A tyrosine on a loop, right beside a histidine, is the most distinctive residue of this site on a nuclease from Alcaligenaceae. The rest of the site spreads mostly over strands and loops rich in arginine.

The target sequence is: MQEVFSHSSRRLGWAAALCLIAPAGGAPEQGYILRGQVAYVMDGDSLILRSGSVHRRIRLLGIDAPERAHGTQRPGQPYAEAARRQLVRLVAGKTLAAQCRRLDHYGRDLCVLVLPDGRQVNRQQVISGHAWALRTGDGLDDRRMARLQRSARQMRRGLWAEVGAIAPWKWRHDCWKARHCE

The starting design, a helical minibinder of 72 residues, is: MNSIFSVEEQYERLAILRRTFNEAQIEIIAEIEELAKSLSPGDGFALFQSYLKVASQVFDALDYAEDAIDDQ

In silico complex, binder last:
């Protein structure tokens, strides 16, 4: 699969072919593209994109960054602020294309964010050691992301420079839900 | 504390809060952008960034509320 989804992939038969084939009433959502500038970076895997007059919450597909604190009941992880700052460095001052799949449970757009030079922001966060790779169900992409994470770990980049890095999903389960925040 | 609302009603009210906040954001951002035009570039940027930081915290609170309902 190509690293960069060209603007023509949205226009061509990917979404249209899926619509034409999909059964009535239960058809999967088609992909879509948002284009704009980043207005605010919320954390290492989410941001607000201004697309025209609308501000959209974007969740970076296929990665999971260290959690920032959410009030007093949900403490943050180490490297959360560093992960946010790295994302700021990648996207500041740039017009980006977001190749989006659907909305998530919270109403965020689930997207691959593409820089003007064609690099995927999602991958860069993993390459630099500021986010964990997640399985998305696309076997080729999943293997690539796992390889990028292994390389970042071997090079001790970012969050991998510390012993005992804790995955964000484990932090949410153990600390936020089960109250074991050690 | 007694819950006044069923789980379904809680989700419905949360959806109203999200929509209300999103609609208000459109108006607030438009006014901030107009005000920022009359400020120095640095001050206009700082104002906009400060507002979006607070808006981000509201989204965090709404997401927390949804998770709390999910856990019931």
């Amino acid at each position: 699969m190509q690293e960069v989804f060209s603007h023509s992939s949205r226009r061509l038969g990917w979404a249209a072919a899926l619509c034409l084939i999909a059964p009535a009433g239960g058809a999967p959502e088609q992909g879509y593209i948002l284009r704009g500038q980043v207005a605010y970076v919320m954390d290492g895997d989410s941001l607000i994109l201004r697309s025209g007059s609308v501000h959209r919450r974007i969740r970076l597909l296929g990665i999971d960054a260290p959690e920032r604190a959410h009030g007093t009941q949900r403490p943050g992880q180490p490297y959360a602020e560093a992960a946010r700052r790295q994302l700021v460095r990648l996207v500041a001052g740039k017009t980006l294309a977001a190749q989006c799949r659907r909305l998530d449970h919270y109403g965020r757009d689930l997207c691959v964010l593409v820089l003007p030079d064609g690099r995927q922001v999602n991958r860069q966060q993993v390459i630099s050691g500021h986010a964990w790779a997640l399985r998305t169900g696309d076997g080729l992409d999943d293997r690539r992301m796992a390889r990028l994470q292994r390389s970042a770990r071997q090079m001790r980049r970012g969050l991998w420079a510390e012993v005992g890095a804790i995955a964000p999903w484990k932090w949410r389960h153990d600390c936020w839900k089960a109250r074991h925040c050690e | 504390m007694n819950s006044i609302f069923s789980v379904e009603e809680q989700y419905e009210r949360l959806a109203i809060l999200r929509r209300t906040f999103n609609e208000a954001q459109i108006e607030i951002i438009a006014e901030i952008e107009e005000l920022a035009k009359s400020l120095s570039p640095g001050d206009g940027f700082a104002l906009f960034q400060s507002y979006l930081k607070v808006a981000s915290q509201v989204f965090d609170a709404l997401d927390y509320a949804e998770d709390a309902i999910d856990d019931q």

Every structure and every effect on binding described here is computed rather than measured. Each mutant is built on the current lead and compared with it, beginning with the starting design. Replacements are always in the binder.

## Position 64

What does Y64R do in helix 2, where the tyrosine rests against target R74?

The mutant ranks lower and is set aside. It has no reliable modelled pose, so its contacts are unknown. Placing one arginine beside another plausibly trades aromatic packing for charge repulsion.

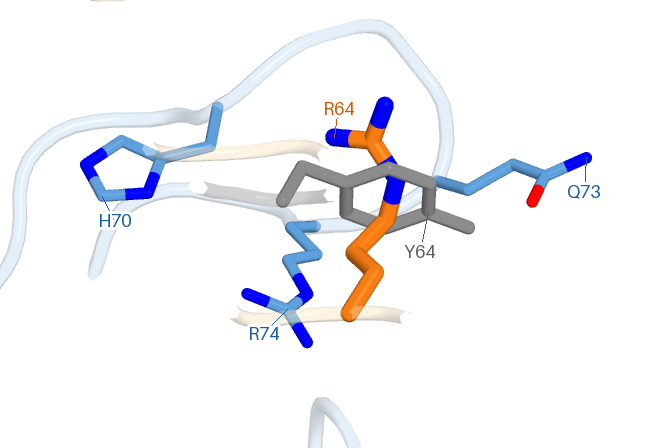
Y64R is shown with the old side chain in gray, the new one in orange and target H70, Q73 and R74 in blue. Dashes in these pictures mark polar contacts in a single prediction; the description keeps to bonds found in a majority of the models.

## Position 48

How does F48Y fare, adding a hydroxyl to a helix 2 ring that lies against target H55?

It ranks far higher and becomes the current lead. The tyrosine hydrogen bonds to target H55 and packs against target A39. A side chain with a polar tip seems to suit this partly polar spot better than a bare ring.

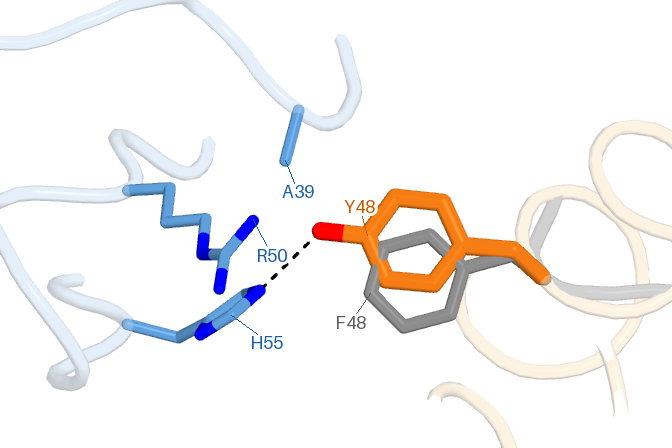
F48Y appears near target A39, R50 and H55, with the old binder overlaid on the new pose.

## Positions 56 and 67

What happens with S56G/D67W? In helix 2, the serine touches target Y40 and M42, while the aspartate lies against target R74 and Y106, forming a salt bridge and a hydrogen bond respectively.

The pair is predicted to impair binding severely and is dropped. No dependable pose emerges. Glycine may loosen the helix, and tryptophan cannot supply a salt bridge, but their effects are not separated here.

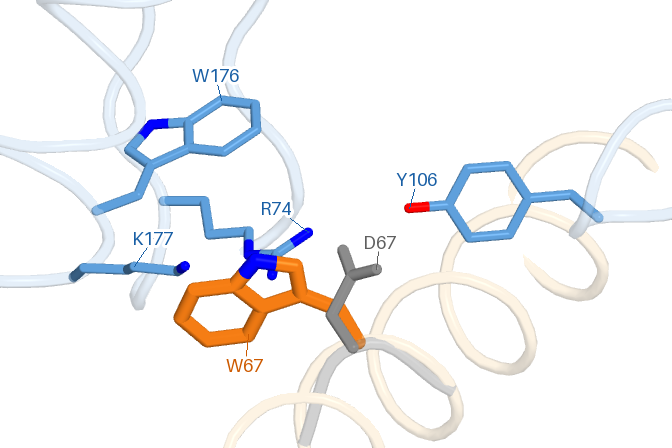
D67W is overlaid on the earlier design's pose, near target R74, Y106, W176 and K177.

## Positions 64 and 67

What comes of Y64F/D67E? Both original residues contact target R74, and the aspartate also hydrogen bonds to target Y106.

This mutant underperforms in silico, so the current lead stays. Both new side chains keep much the same partners, but the pose shifts and binder D70 loses its hydrogen bond to target H105. The longer glutamate may nudge the helix, though the missing hydroxyl could also matter.

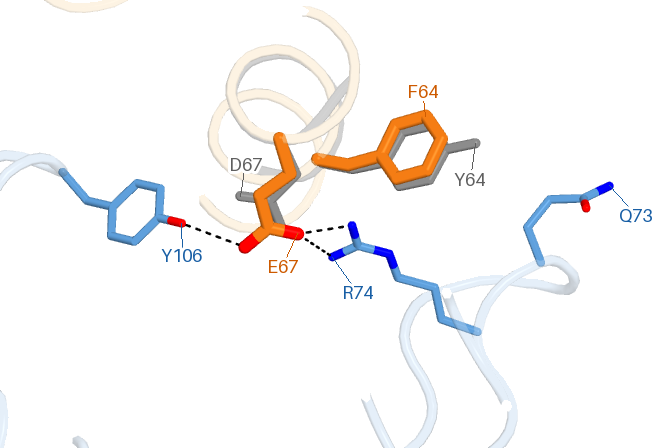
Y64F/D67E is shown with target Q73, R74 and Y106.

## Positions 26 and 59

How does I26E/F59Y compare? The isoleucine in helix 1 has no lasting target contact, and the phenylalanine in helix 2 leans on target R57.

The mutant is expected to be a stronger binder, and both replacements carry forward. E26 packs against target V54 and hydrogen bonds to the backbone and side chain of target H55. Y59 stays against target R57, while binder S56 gains a hydrogen bond to target R68. The glutamate's hold on the strand is a likely contributor, though this pair alone cannot assign credit.

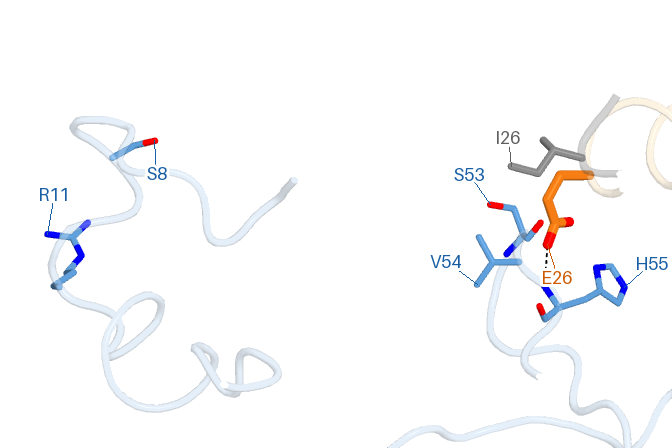
I26E is shown with target residues including S53, V54 and H55.

## Position 24

Does A24L matter, at a helix 1 position with no regular target partner?

The ranking is essentially unchanged, and alanine stays. Leucine finds no partner either, which probably explains the tie. Binder D71 loses its salt bridge to target K177 at no apparent cost.

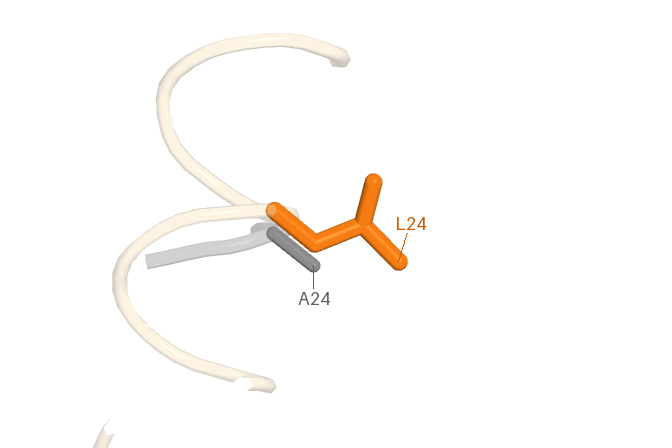
A24L is shown with no target residue close enough to draw.

## Position 66

What follows from E66G, which removes a helix 2 side chain lying against target H105 and Y106?

Predicted binding hardly moves, and the glutamate is retained. Glycine makes no stable contact with the target, suggesting that the glutamate brings little net benefit despite touching the loop.

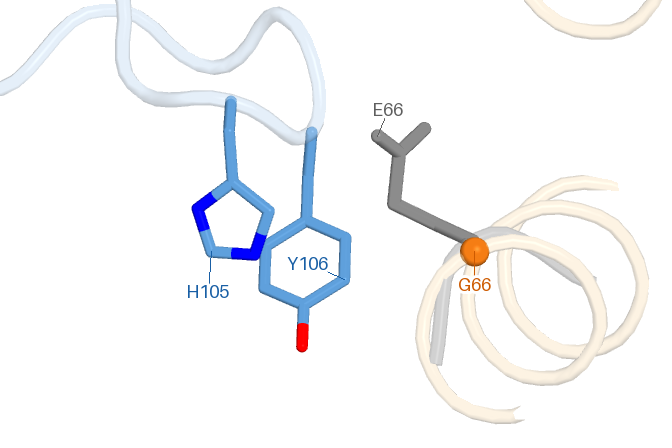
E66G is shown beside target H105 and Y106.

## Position 67

And what of D67G, where the aspartate forms a salt bridge with target R74 and a hydrogen bond with target Y106?

It ranks far lower and is discarded. Glycine only grazes target R74, and binder R18 loses its hydrogen bond to the backbone of target Y106, although binder Y64 picks up a contact with target Q73. The aspartate probably anchors the helix by holding two target loops at once.

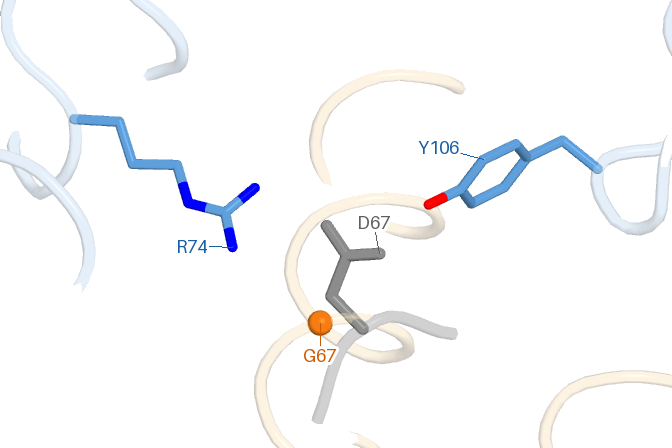
D67G is shown beside target R74 and Y106.

## Positions 48 and 59

What is the effect of Y48F/Y59E? Binder Y48 touches target A39 and hydrogen bonds to target H55, while binder Y59 rests on target R57.

A much weaker binder is expected, and neither replacement is kept. The pose is too uncertain to read contacts from. Y48F undoes an earlier large gain, so it probably explains part of the drop, and losing the ring at 59 may add to it.

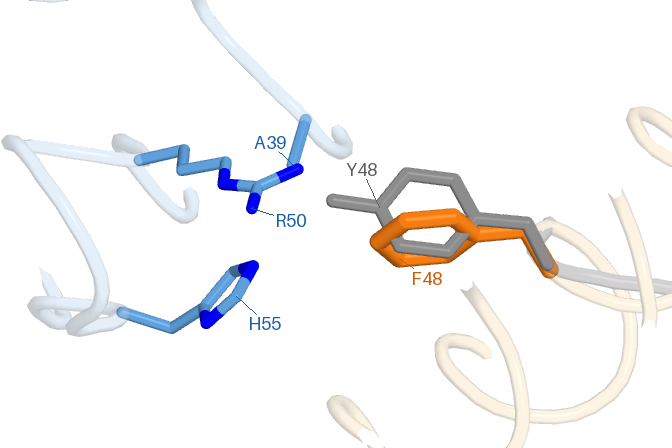
Y48F is overlaid on the earlier design's pose, near target A39, R50 and H55.

## Positions 25 and 48

Where does Q25M/Y48K land? The glutamine in helix 1 has no consistent target contact, whereas the tyrosine engages target A39 and H55.

It outperforms the current lead in silico and takes its place. M25 merely brushes target H55, and K48 gives up the tyrosine's contacts and sits near the like charge of target R50. These contacts do not explain the gain, and neither replacement can be credited alone.

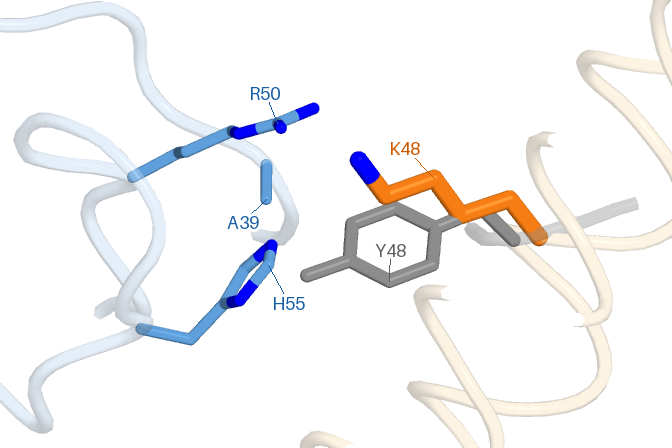
Y48K is shown with target A39, R50 and H55.

## Positions 26 and 53

What does E26H/K53I change? The glutamate touches target V54 and hydrogen bonds to the backbone and side chain of target H55. The lysine, in helix 2, lies along target Y40.

The pair is predicted to impair binding and is left behind. H26 keeps the V54 contact and the backbone bond but loses the bond to the H55 side chain, which binder K48 now engages. I53 still touches target Y40. A looser grip from position 26 may be responsible, but the isoleucine cannot be ruled out.

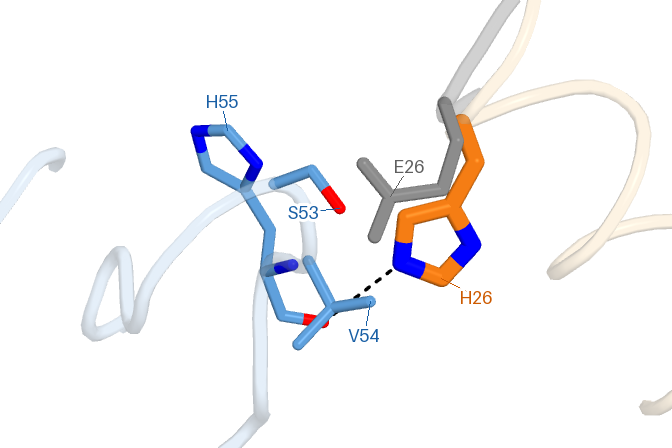
E26H is shown with target S53, V54 and H55.

## Positions 18 and 52

How does the design respond to R18Q/L52P? The arginine in helix 1 contacts target Y106 and hydrogen bonds to its backbone, close to the like charge of target R57. The leucine in helix 2 covers target A39 and Y40.

The mutant underperforms by a wide margin in silico and goes no further. Q18 loses touch with the target, P52 reaches only target A39, and the pose shifts. Hydrogen bonds from binder Q49 and S56 to the target also vanish. Proline likely distorts helix 2, although the lost arginine contacts may share the blame.

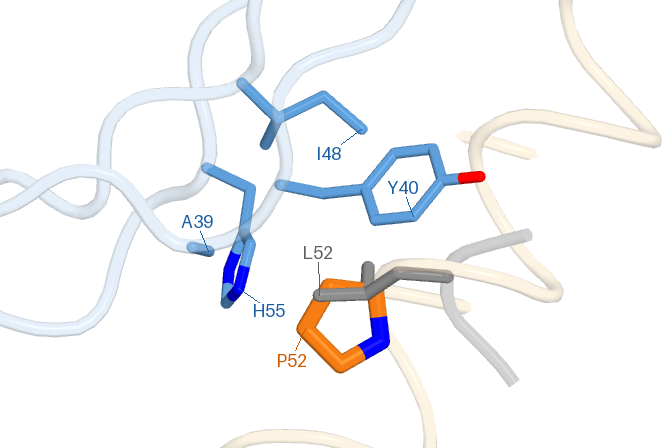
L52P is shown with target A39, Y40, I48 and H55.

## Position 66 again

What about E66Q, which neutralizes a glutamate that hydrogen bonds to target H105 and lies against both it and target Y106?

It is predicted to improve binding and becomes the current lead. Glutamine makes the same contacts, so these do not account for the difference. Perhaps shedding a charge helps in this acidic stretch of the binder, a benefit that glycine would have offset by losing the contacts.

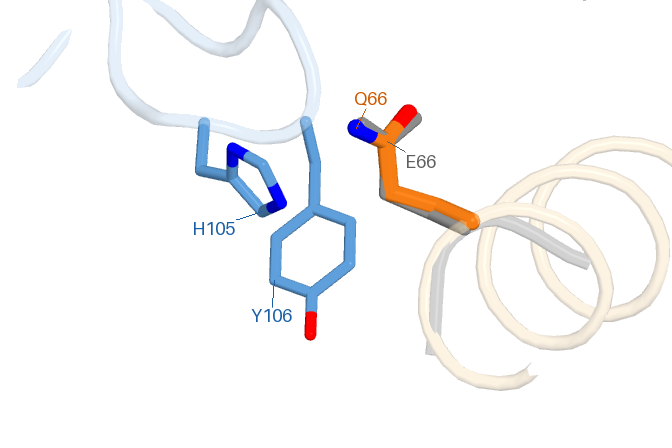
E66Q is shown beside target H105 and Y106.

## Position 52

What does L52F bring, putting a ring where leucine meets target A39 and Y40?

The two designs rank about level, so leucine stays. Phenylalanine keeps those partners and also reaches target I48 and H55, while binder K48 is no longer close to target R50. Leucine may already supply most of the useful packing here.

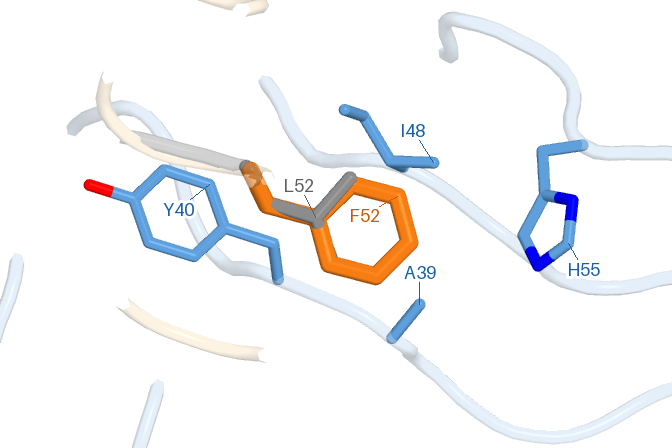
L52F appears near target A39, Y40, I48 and H55, with the old binder overlaid on the new pose.

## Position 26

What happens when E26I restores the starting residue, replacing the glutamate that contacts target V54 and hydrogen bonds to target H55?

The mutant ranks lower, and glutamate remains. Isoleucine makes only a glancing contact with target S53. This single replacement shows that E26 matters to the prediction in its own right, probably through hydrogen bonds that a hydrocarbon side chain cannot make.

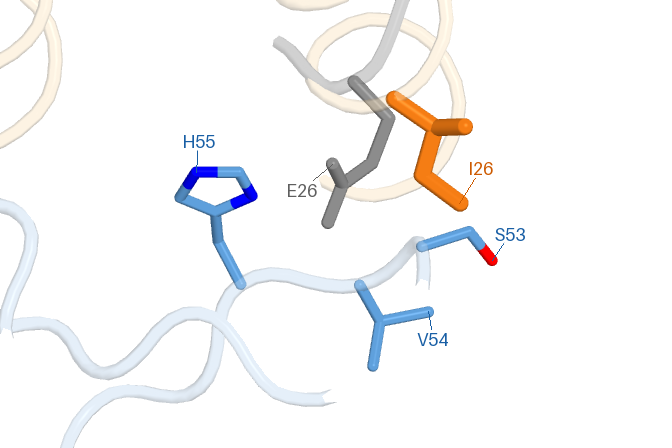
E26I is shown with target S53, V54 and H55.

## Positions 56 and 59

How does S56W/Y59E turn out? The serine touches target M42 and hydrogen bonds to target R68, and the tyrosine lies against target R57.

It is expected to be a far weaker binder and is not adopted. W56 keeps the M42 contact without the hydrogen bond, and E59 adds a salt bridge to target R57. Elsewhere, binder R18 lets go of target Y106, and binder D71 of target K177. Tryptophan may be too bulky, or a charge may be a poor substitute for the ring at 59, but neither is tested alone.

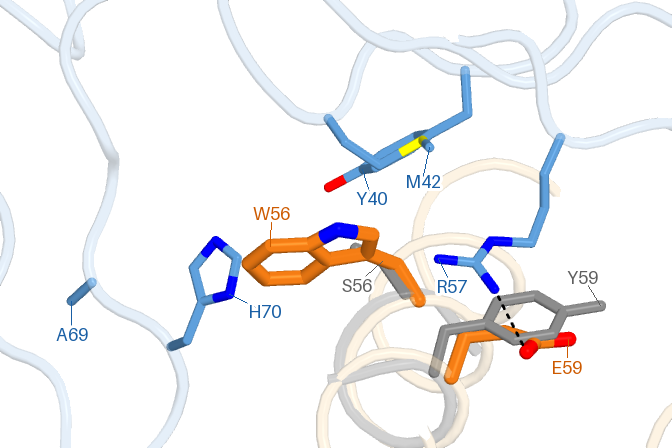
S56W/Y59E appears near target Y40, M42, R57, A69 and H70, with the old binder overlaid on the new pose.

## The resulting design

Which design ranks highest overall? It is the lead established by E66Q, which carries Q25M/I26E/F48K/F59Y/E66Q relative to the start. It ranks far above the starting design, and its interface is predicted with confidence.

Its sequence is: MNSIFSVEEQYERLAILRRTFNEAMEEIIAEIEELAKSLSPGDGFALKQSYLKVASQVYDALDYAQDAIDDQ

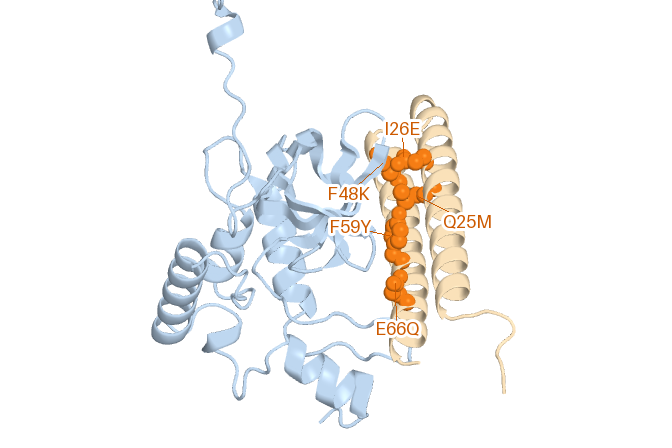
The whole final complex is shown with the target in pale blue, the binder in pale orange and the side chains that differ from the start as orange spheres.

What does this target want from a binder? The predictions favor acidic side chains facing its basic residues. The clearest case is binder D67, which links target R74 and Y106. Binder E33, D60, D63 and D71 pair with target R50, R68, R57 and K177 respectively, though none of the four is varied. Single replacements also support glutamate at binder position 26, bonding to target H55, and neutral glutamine at 66, beside target H105.

At binder position 48, the predictions favor a polar tip over phenylalanine: either tyrosine, or lysine together with M25. Leucine and phenylalanine serve about equally at 52, over target A39 and Y40. The highest-ranked design also has tyrosines at 59 and 64 against target arginines and a small serine at 56, although the evidence for 56 and 59 comes only from paired replacements.

The predictions disfavor stripping the side chain from binder position 67, arginine at 64 and isoleucine at 26. They also argue, from double mutants only, against proline at 52, glycine or tryptophan at 56, and glutamate at 59.